# Tuning a helical minibinder against a Lactiplantibacillus AraC-type domain

Our target was an AraC effector-binding domain-containing protein from Lactiplantibacillus, and the sequence used may represent just one domain of it.

Target sequence: MKMKIESFDSAIFAYMQRIGPYGPVNRQLMQTFKAWLTRENLGGQAAILALACDNPATTPAAQCRYEVGIVVPSNLTFKAPIAQRELVGGRYVIFEIEHTASAIGQFYQQLTTTEPTSQWHRRPAPIIERYQPDLVNRGRCEILVPIK

The site lay along the target helix spanning roughly Pro24 to Arg39, and continued over the following loop and a strand at Ile48 to the stretch from Tyr131 to Asn137. Facing it was a 94-residue helical minibinder.

Starting binder: GLSNEELRELAERAIRRLKELEREVSSEVKREAIRRLVERAEAELREFEEHEIPFEGLAALLKLLVRKVEDLIRRGAGDEEVKREIGYMIFLLH

Here is the predicted structure of the unmutated complex.
């Protein structure tokens, strides 16, 4: 498992949000967003970010927020159903894993067992799943864990 | 609205159009790029069917991707532009 630490500047995130239990229905949101991205001709070569904003162990399933979007220039504005907000910058530890549901699920399960013994401490911000075109086309993706 | 089976048929129709476009280009670089897109689209269709995922989003996306490929060909886009753009389309089908 490749990992690295990077710092990111704050950026503007344009996204669609769904509220409800995390699960297979989030794939419908992803496809809806990809269709919108294509229709508007906005993607270019942009990575797609997915944010599971709530911890399902402590947040009722009906209240969990899932977001799919891209980073955009600050001079663009969007109308519903696209929202936008600032993603506050900071440090992340970045893990490169297989782009499979199984590998992503196993990553989240293993995260709770390795975090107490690591050199880094979790910052209270969402974990980001980053889908970069070249990595995804090679069967890989990234999980960005916010750290202090 | 359309049934899920009708949406599946629209997705298959889009893939057939991509195969026609593959045969219409003379550049081997462009042919290979379109062929890779067809293979990825077929794989995604099989995955949606296997996991019983509704086809509405995939059908909509494929229709838009066909239009983008048609535009690239009609404009006479160069090999590197076609490879880059189709690479991103393949990414969207993951």
């Amino acid at each position: 498992m490749k990992m690295k630490i990077e710092s990111f500047d704050s950026a503007i995130f344009a996204y669609m949000q769904r509220i409800g239990p995390y699960g297979p229905v989030n794939r419908q949101l992803m496809q809806t967003f990809k269709a919108w991205l294509t229709r508007e001709n906005l993607g270019g070569q942009a990575a797609i970010l997915a944010l599971a904003c709530d911890n399902p162990a402590t947040t009722p399933a009906a209240q969990c927020r899932y977001e799919v979007g891209i980073v955009v220039p600050s001079n663009l504005t969007f109308k519903a159903p696209i929202a936008q907000r600032e993603l506050v910058g900071g440090r992340y530890v970045i893990f490169e894993i297989e782009h499979t549901a199984s590998a992503i699920g196993q990553f989240y399960q293993q995260l709770t067992t390795t975090e107490p013994t690591s050199q880094w401490h979790r910052r209270p911000a969402p974990i980001i799943e980053r889908y970069q075109p070249d990595l995804v086309n090679r069967g890989r993706c990234e999980i960005l864990v916010p750290i202090k | 609205g359309l049934s899920n089976e009708e949406l599946r048929e629209l997705a298959e129709r889009a893939i057939r159009r991509l195969k026609e476009l593959e045969r219409e280009v003379s550049s081997e670089v462009k042919r290979e790029a379109i062929r890779r897109l067809v293979e990825r689209a077929e794989a995604e269709l099989r995955e949606f069917e296997e996991h019983e995922i509704p086809f509405e989003g995939l059908a909509a996306l494929l229709k838009l991707l066909v239009r983008k490929v048609e535009d690239l060909i009609r404009r006479g886009a160069g090999d590197e532009e076609v490879k880059r753009e189709i690479g991103y389309m393949i990414f969207l089908l993951h």

At the outset, the binder's second helix met target Arg27 and Gln31, its third lay along target Lys34 to Asn41, and its fourth reached toward target Pro133 and Asn137. Every structure and outcome here came from computation, and none was checked by experiment. A script chose the substitutions, all in the binder, and each variant was built on and compared with the best design so far.

## 1. Positions 58 and 92

The opening variant combined p.Leu58Glu and p.Leu92Phe, and it ranked far lower than the start. In the third helix, Glu58 formed a hydrogen bond with target Gln31, which leucine had only grazed. In the fourth, Phe92 kept its contacts with target Lys34 and also reached Leu37. However, binder Gly87 and Tyr88 lost hydrogen bonds to target Asn137 and Ala46. The larger ring may have displaced the fourth helix, though the new charge could also have been responsible.

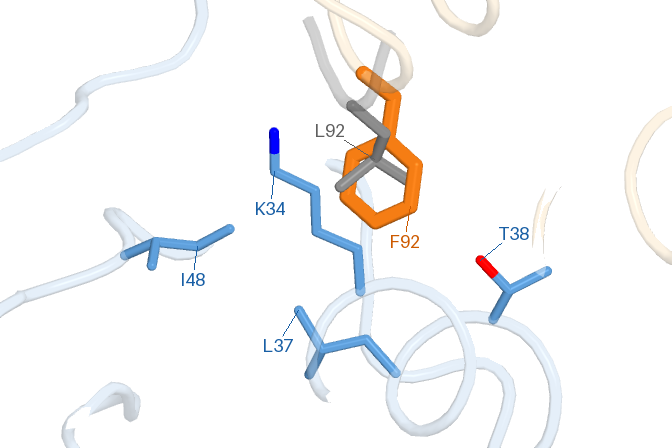
Position 92 in p.Leu92Phe near target Lys34, Leu37, Thr38 and Ile48, with the old side chain gray, the new one orange and the target blue. Dashes in these pictures mark polar contacts in a single prediction; the discussion ignores those that don't recur across predictions.

## 2. Position 94

At the binder's C-terminus, p.His94Phe was predicted to be neutral. Histidine had rested against target Val136, while phenylalanine also reached Met30, Lys34, His99 and Tyr131. Meanwhile, binder Tyr88 and Phe91 lost hydrogen bonds, which may have offset the wider contact. We kept histidine.

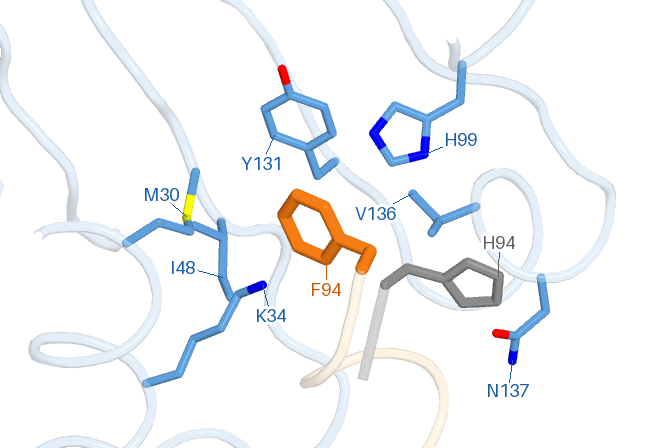
The p.His94Phe substitution among target Met30, Lys34, His99, Tyr131 and Val136.

## 3. Positions 64 and 88

Together, p.Leu64Ala and p.Tyr88Phe left the ranking about level. The short Ala64, in the third helix, still touched target Ala35 and Thr38 but no longer reached Arg39. Without a hydroxyl, Phe88 in the fourth helix lost the hydrogen bond to the target's Ala46 backbone, yet stayed against Gly43, Gly44 and Pro133. That bond appeared dispensable here, but the pair was not retained.

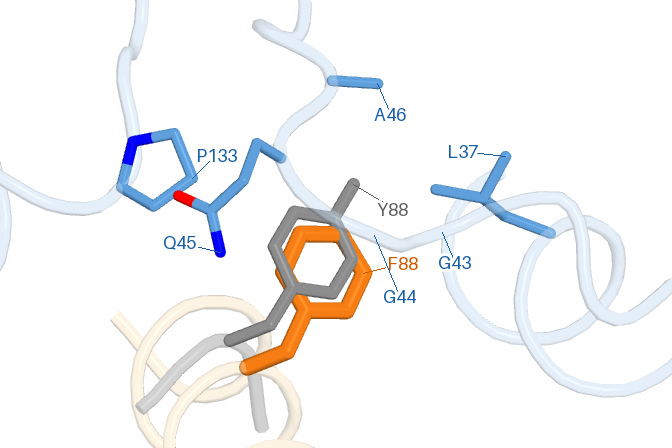
The p.Tyr88Phe substitution beside target Leu37, Gly43 to Ala46, and Pro133.

## 4. Position 84

With p.Arg84Ser, the predicted effect was neutral. Arginine in the fourth helix had leaned on target Gln45, and serine hardly reached it. This suggested that the contact contributed little, and the starting design remained our reference.

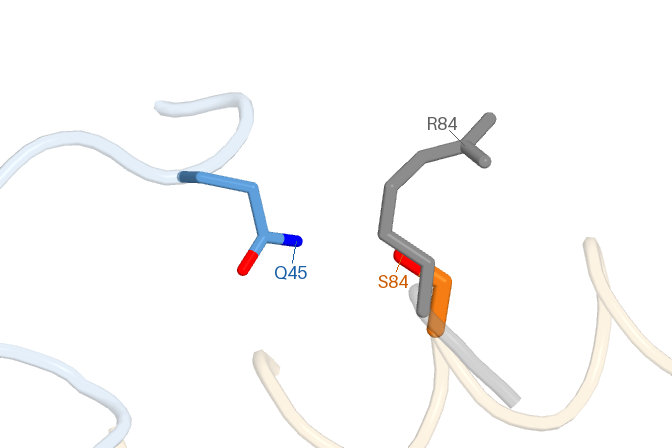
The p.Arg84Ser substitution next to target Gln45.

## 5. Positions 87 and 91

The variant carrying p.Gly87Tyr and p.Phe91Tyr ranked higher and became the best design so far. Gly87 had offered only a backbone hydrogen bond to target Asn137. Tyr87 kept it, laid its ring against that residue and hydrogen-bonded to target Asp134.

One helical turn along, Tyr91 preserved phenylalanine's contacts with target Ile48, Tyr131, Gln132, Pro133 and Val136, and added hydrogen bonds to the backbone of Ile48 and Tyr131. Tyrosine plausibly suited this pocket because it paired a hydrophobic ring with a polar tip. This variant alone could not divide the credit between the substitutions.

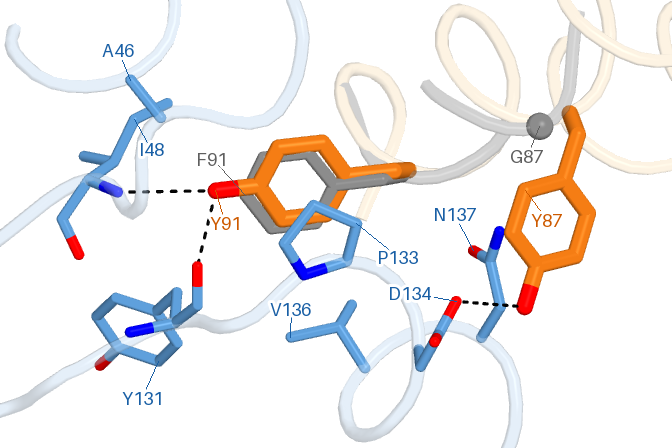
The p.Gly87Tyr and p.Phe91Tyr substitutions with target Ile48, Tyr131, Pro133, Asp134, Val136 and Asn137.

## 6. Positions 47 and 93

Introducing p.Glu47Lys with p.Leu93Ala was predicted to be deleterious. Glu47, in the second helix, had formed a salt bridge with target Arg27, whereas lysine found no stable partner. Binder Glu44 lost its bridge too, and binder Phe48 came away from target Arg27 and Gln31. Ala93 gave up only a marginal touch on target Gln31, so the charge reversal seemed the likelier cause.

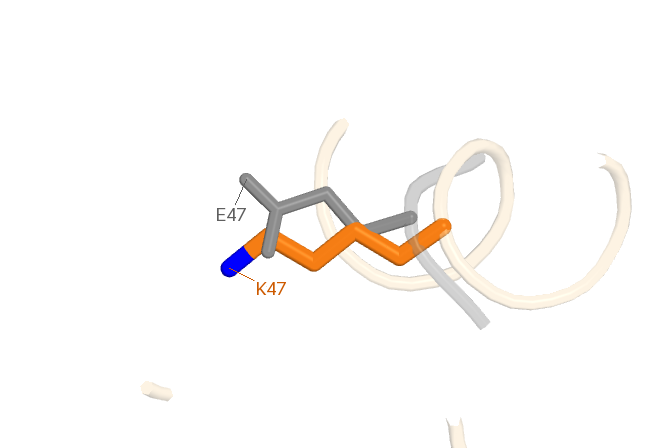
The p.Glu47Lys substitution, with the old binder overlaid on the new pose and no target residue near enough to be drawn.

## 7. Position 51

On its own, p.His51Arg was predicted to be beneficial, and we carried it forward alongside both new tyrosines. Histidine in the second helix had scarcely met target Pro24, while the longer arginine settled against it. This also brought a positive charge near target Arg27. Perhaps the binder's nearby Glu44 and Glu47 softened that repulsion enough for the added packing to prevail.

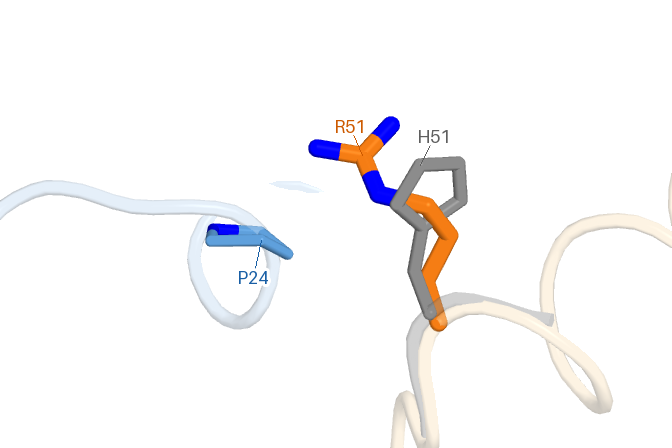
The p.His51Arg substitution beside target Pro24.

## 8. Position 91

The reversion p.Tyr91Phe ranked lower. The ring retained its neighbours in the target pocket, but the hydrogen bonds to the backbone of target Ile48 and Tyr131 disappeared. Although some nearby contacts also shifted, the only chemical difference was a hydroxyl. This was good evidence that Tyr91 had contributed to the gain in variant 5.

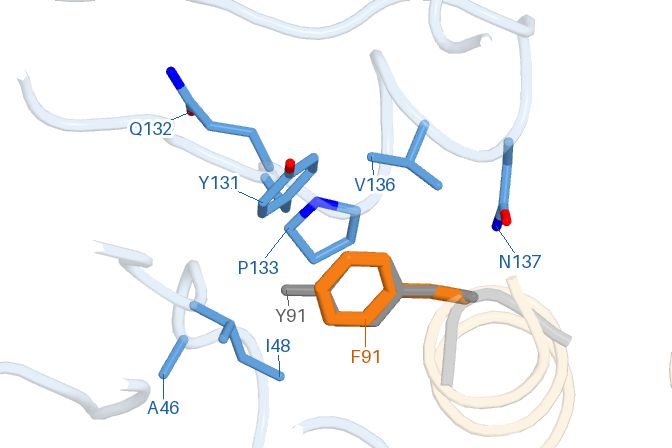
The p.Tyr91Phe substitution among target Ile48, Tyr131, Gln132, Pro133 and Val136.

## 9. Position 57

After p.Gly57Ser, the design ranked far lower. Glycine in the third helix had made a backbone hydrogen bond with target Gln28, and serine pressed against target Gln31 instead. Binder Arg51 and Ile53 lost their contact with target Pro24, and Ile53 also left Gln28. The helices probably approached so closely here that even a small side chain pushed them apart.

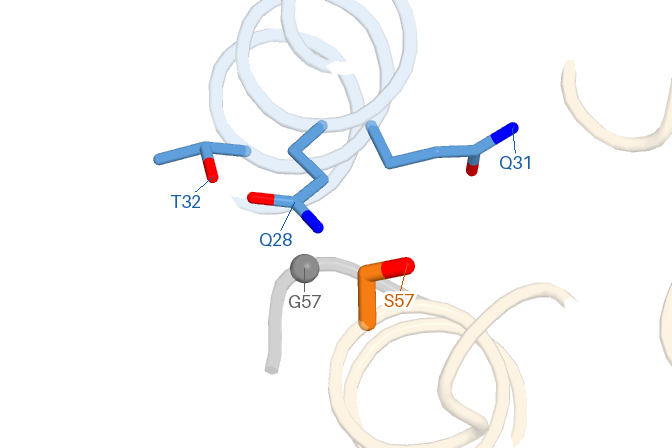
The p.Gly57Ser substitution facing target Gln28, Gln31 and Thr32.

## 10. Positions 68 and 88

Pairing p.Lys68Glu with p.Tyr88Trp was predicted to be strongly deleterious. Lys68, in the third helix, had lain against target Thr38 and hydrogen-bonded to Asn41, and glutamate did neither. Trp88 still covered target Gly43, Gly44 and Pro133, but lost tyrosine's hydrogen bond to the Gly44 backbone. Since phenylalanine had been tolerated there in variant 3, the loss of lysine or the bulk of tryptophan seemed a better explanation than the missing hydroxyl.

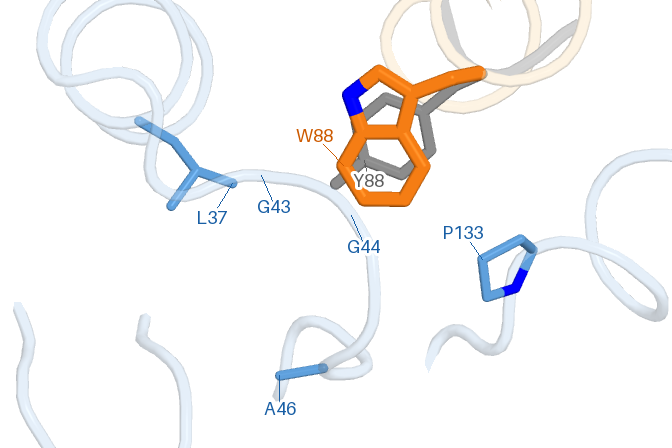
The p.Tyr88Trp substitution near target Leu37, Gly43, Gly44, Ala46 and Pro133.

## 11. Positions 56 and 92

Next came p.Glu56Leu with p.Leu92Val, which ranked far lower. Direct contacts explained little: position 56, in the third helix, still only brushed target Gln28, and Val92 kept leucine's contacts with target Lys34. Elsewhere, binder Gly57 lost its bond to target Gln28, and binder Tyr88 left target Pro133. Valine branches close to the backbone and favors helices less than leucine does, but its role could not be isolated.

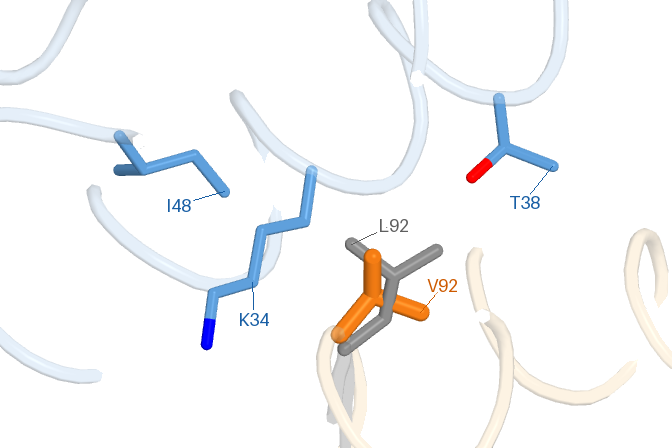
The p.Leu92Val substitution with target Lys34, Thr38 and Ile48.

## 12. Positions 60 and 91

For p.Ala60Arg plus p.Tyr91Gln, the prediction was strongly deleterious. Arg60, in the third helix, merely skimmed target Thr32 and Ala35, adding little over alanine. Gln91 kept its backbone bond to target Asn137, but of tyrosine's packing partners only Pro133 remained, and the bonds to Ile48 and Tyr131 were gone. A flexible amide was probably a poor filler for a pocket that had held a ring.

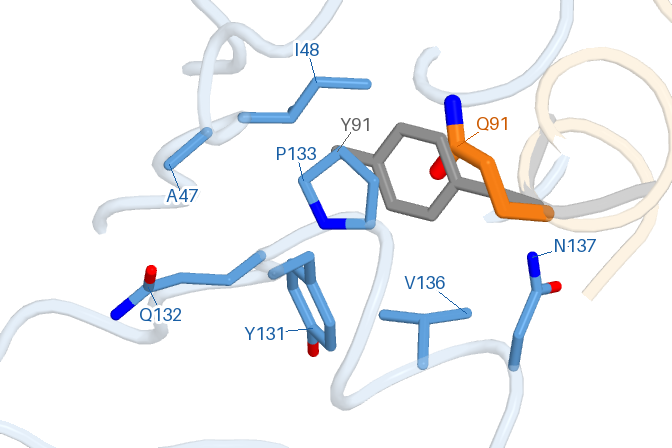
The p.Tyr91Gln substitution near target Ile48, Tyr131, Pro133, Val136 and Asn137.

## 13. Positions 56 and 91

Combining p.Glu56Phe with p.Tyr91Gln produced a variant that ranked far lower. Phe56 stayed peripheral, as glutamate had, just grazing target Gln28 and Thr32. Gln91 touched target Pro133 and Val136 but again missed Ile48 and Tyr131. A large drop with two different partners pointed toward glutamine, although both variants also lost the bond between binder Gly57 and target Gln28.

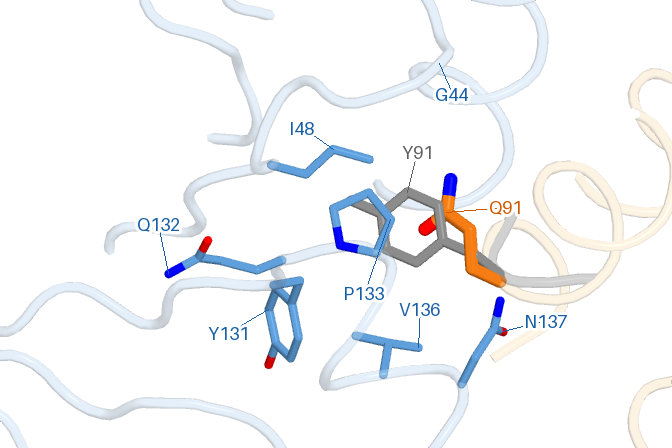
The p.Tyr91Gln substitution with target Gly44, Ile48, Tyr131, Pro133 and Val136.

## 14. Position 64

The single substitution p.Leu64Met was predicted to be neutral. Methionine covered target Ala35, Thr38 and Arg39, just as leucine had. Taken with the alanine in variant 3, this suggested a position that accepted nonpolar side chains of varied size. Leucine stayed.

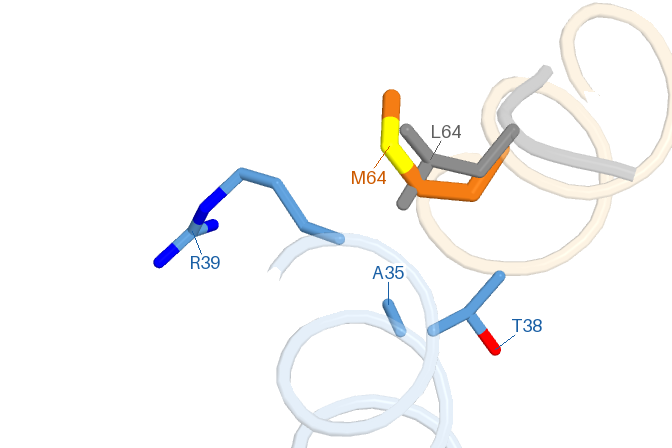
The p.Leu64Met substitution against target Ala35, Thr38 and Arg39.

## 15. Positions 87 and 91

With both p.Tyr87Phe and p.Tyr91Phe, the binder ranked lower. Phe87 lost the hydrogen bond to target Asp134 but lay against Pro133, Asp134 and Asn137. Phe91 stayed in its pocket without the bonds to target Ile48 and Tyr131. The decline was broadly like that for p.Tyr91Phe alone, so a separate benefit from the hydroxyl at position 87 remained unproven.

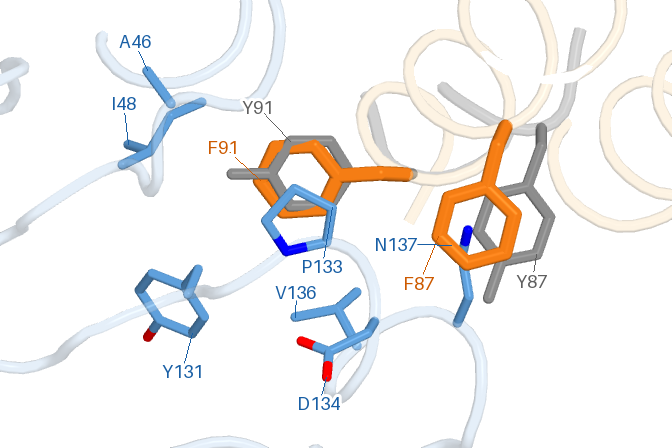
The p.Tyr87Phe and p.Tyr91Phe substitutions with target Ile48, Tyr131, Pro133, Asp134 and Asn137.

## 16. Positions 56 and 92

The combination of p.Glu56Asp and p.Leu92Ala was predicted to be deleterious. Asp56 engaged target Gln28 more closely than glutamate had and hydrogen-bonded to it, while binder Gly57 lost its own bond to that residue. Ala92 kept the backbone bond to target Lys34 but lost the side-chain packing, and binder Lys68 let go of target Thr38 and Asn41. Leucine may have fitted position 92 best, although it was never replaced on its own.

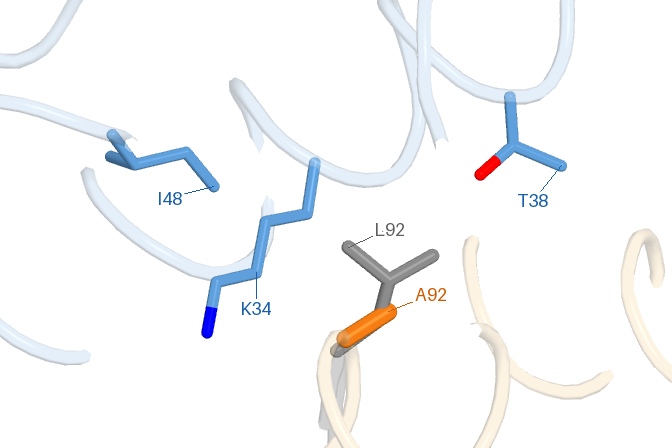
The p.Leu92Ala substitution near target Lys34, Thr38 and Ile48.

## 17. Position 44

Reversing a charge in the second helix, p.Glu44Arg ranked lower. Arginine preserved the hydrogen bond to target Gln31, but gave up the salt bridge to Arg27 and sat near the positive target Lys34. Binder Glu47 and Phe48 also disengaged from target Arg27, and binder Arg51 from target Pro24. As in variant 6, replacing one acid appeared to loosen the whole patch.

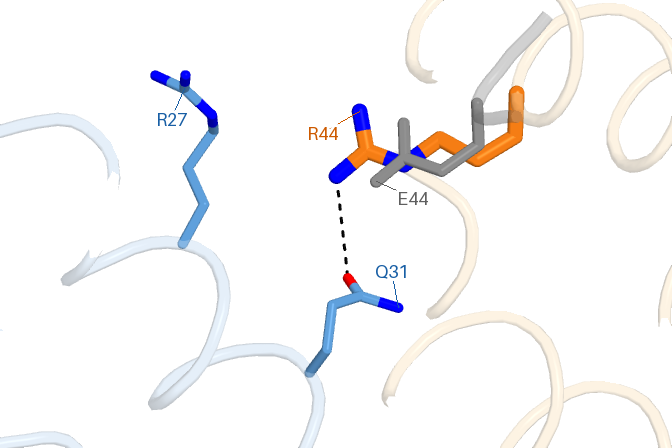
The p.Glu44Arg substitution with target Arg27 and Gln31.

## 18. Positions 57 and 60

A variant with p.Gly57Ala and p.Ala60Ile ranked far lower. Like serine before it, Ala57 traded the backbone bond to target Gln28 for contact with Gln31, and binder Arg51 and Ile53 lost their respective contacts with target Pro24 and Gln28. Ile60 only skirted target Ala35 and Arg39. The resemblance to variant 9 suggested crowding at position 57, though isoleucine may have contributed.

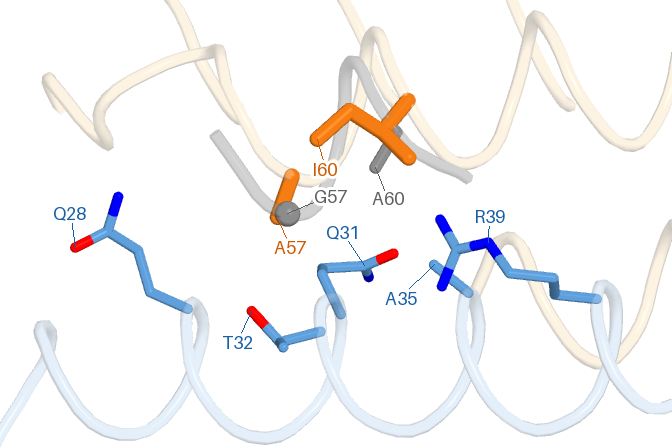
The p.Gly57Ala and p.Ala60Ile substitutions facing target Gln28, Gln31, Thr32, Ala35 and Arg39.

## What the predictions favored for this target

The best design overall was variant 7, carrying p.His51Arg, p.Gly87Tyr and p.Phe91Tyr. It ranked far higher than the start, with a confidently predicted interface.

Final binder: GLSNEELRELAERAIRRLKELEREVSSEVKREAIRRLVERAEAELREFEEREIPFEGLAALLKLLVRKVEDLIRRGAGDEEVKREIYYMIYLLH

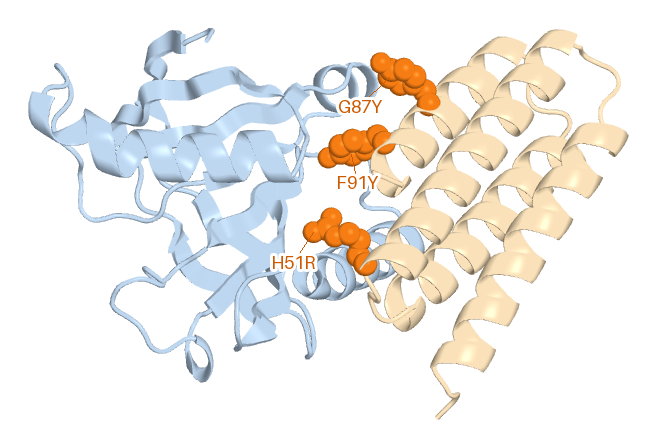
The whole final complex, with the target pale blue, the binder pale orange and the side chains that differ from the start as orange spheres.

In the binder's fourth helix, the predictions favored tyrosine at position 91, with its ring filling the pocket by target Pro133 and Val136 and its hydroxyl reaching the backbone of Ile48 and Tyr131. They supported an aromatic residue at 87 beside target Asn137 and, less directly, tyrosine or phenylalanine at 88 and leucine at 92.

In the second helix, they favored glutamates at 44 and 47 facing target Arg27, with arginine at 51 against target Pro24. In the third, they favored glycine at 57 for a close approach to target Gln28 and, more tentatively, lysine at 68 by target Asn41. Binder positions 64, 84 and 94 tolerated the replacements tried.

The changes to avoid, according to these predictions, were adding a side chain at 57, placing positive charge at 44 or probably 47, and removing the hydroxyl or ring at 91.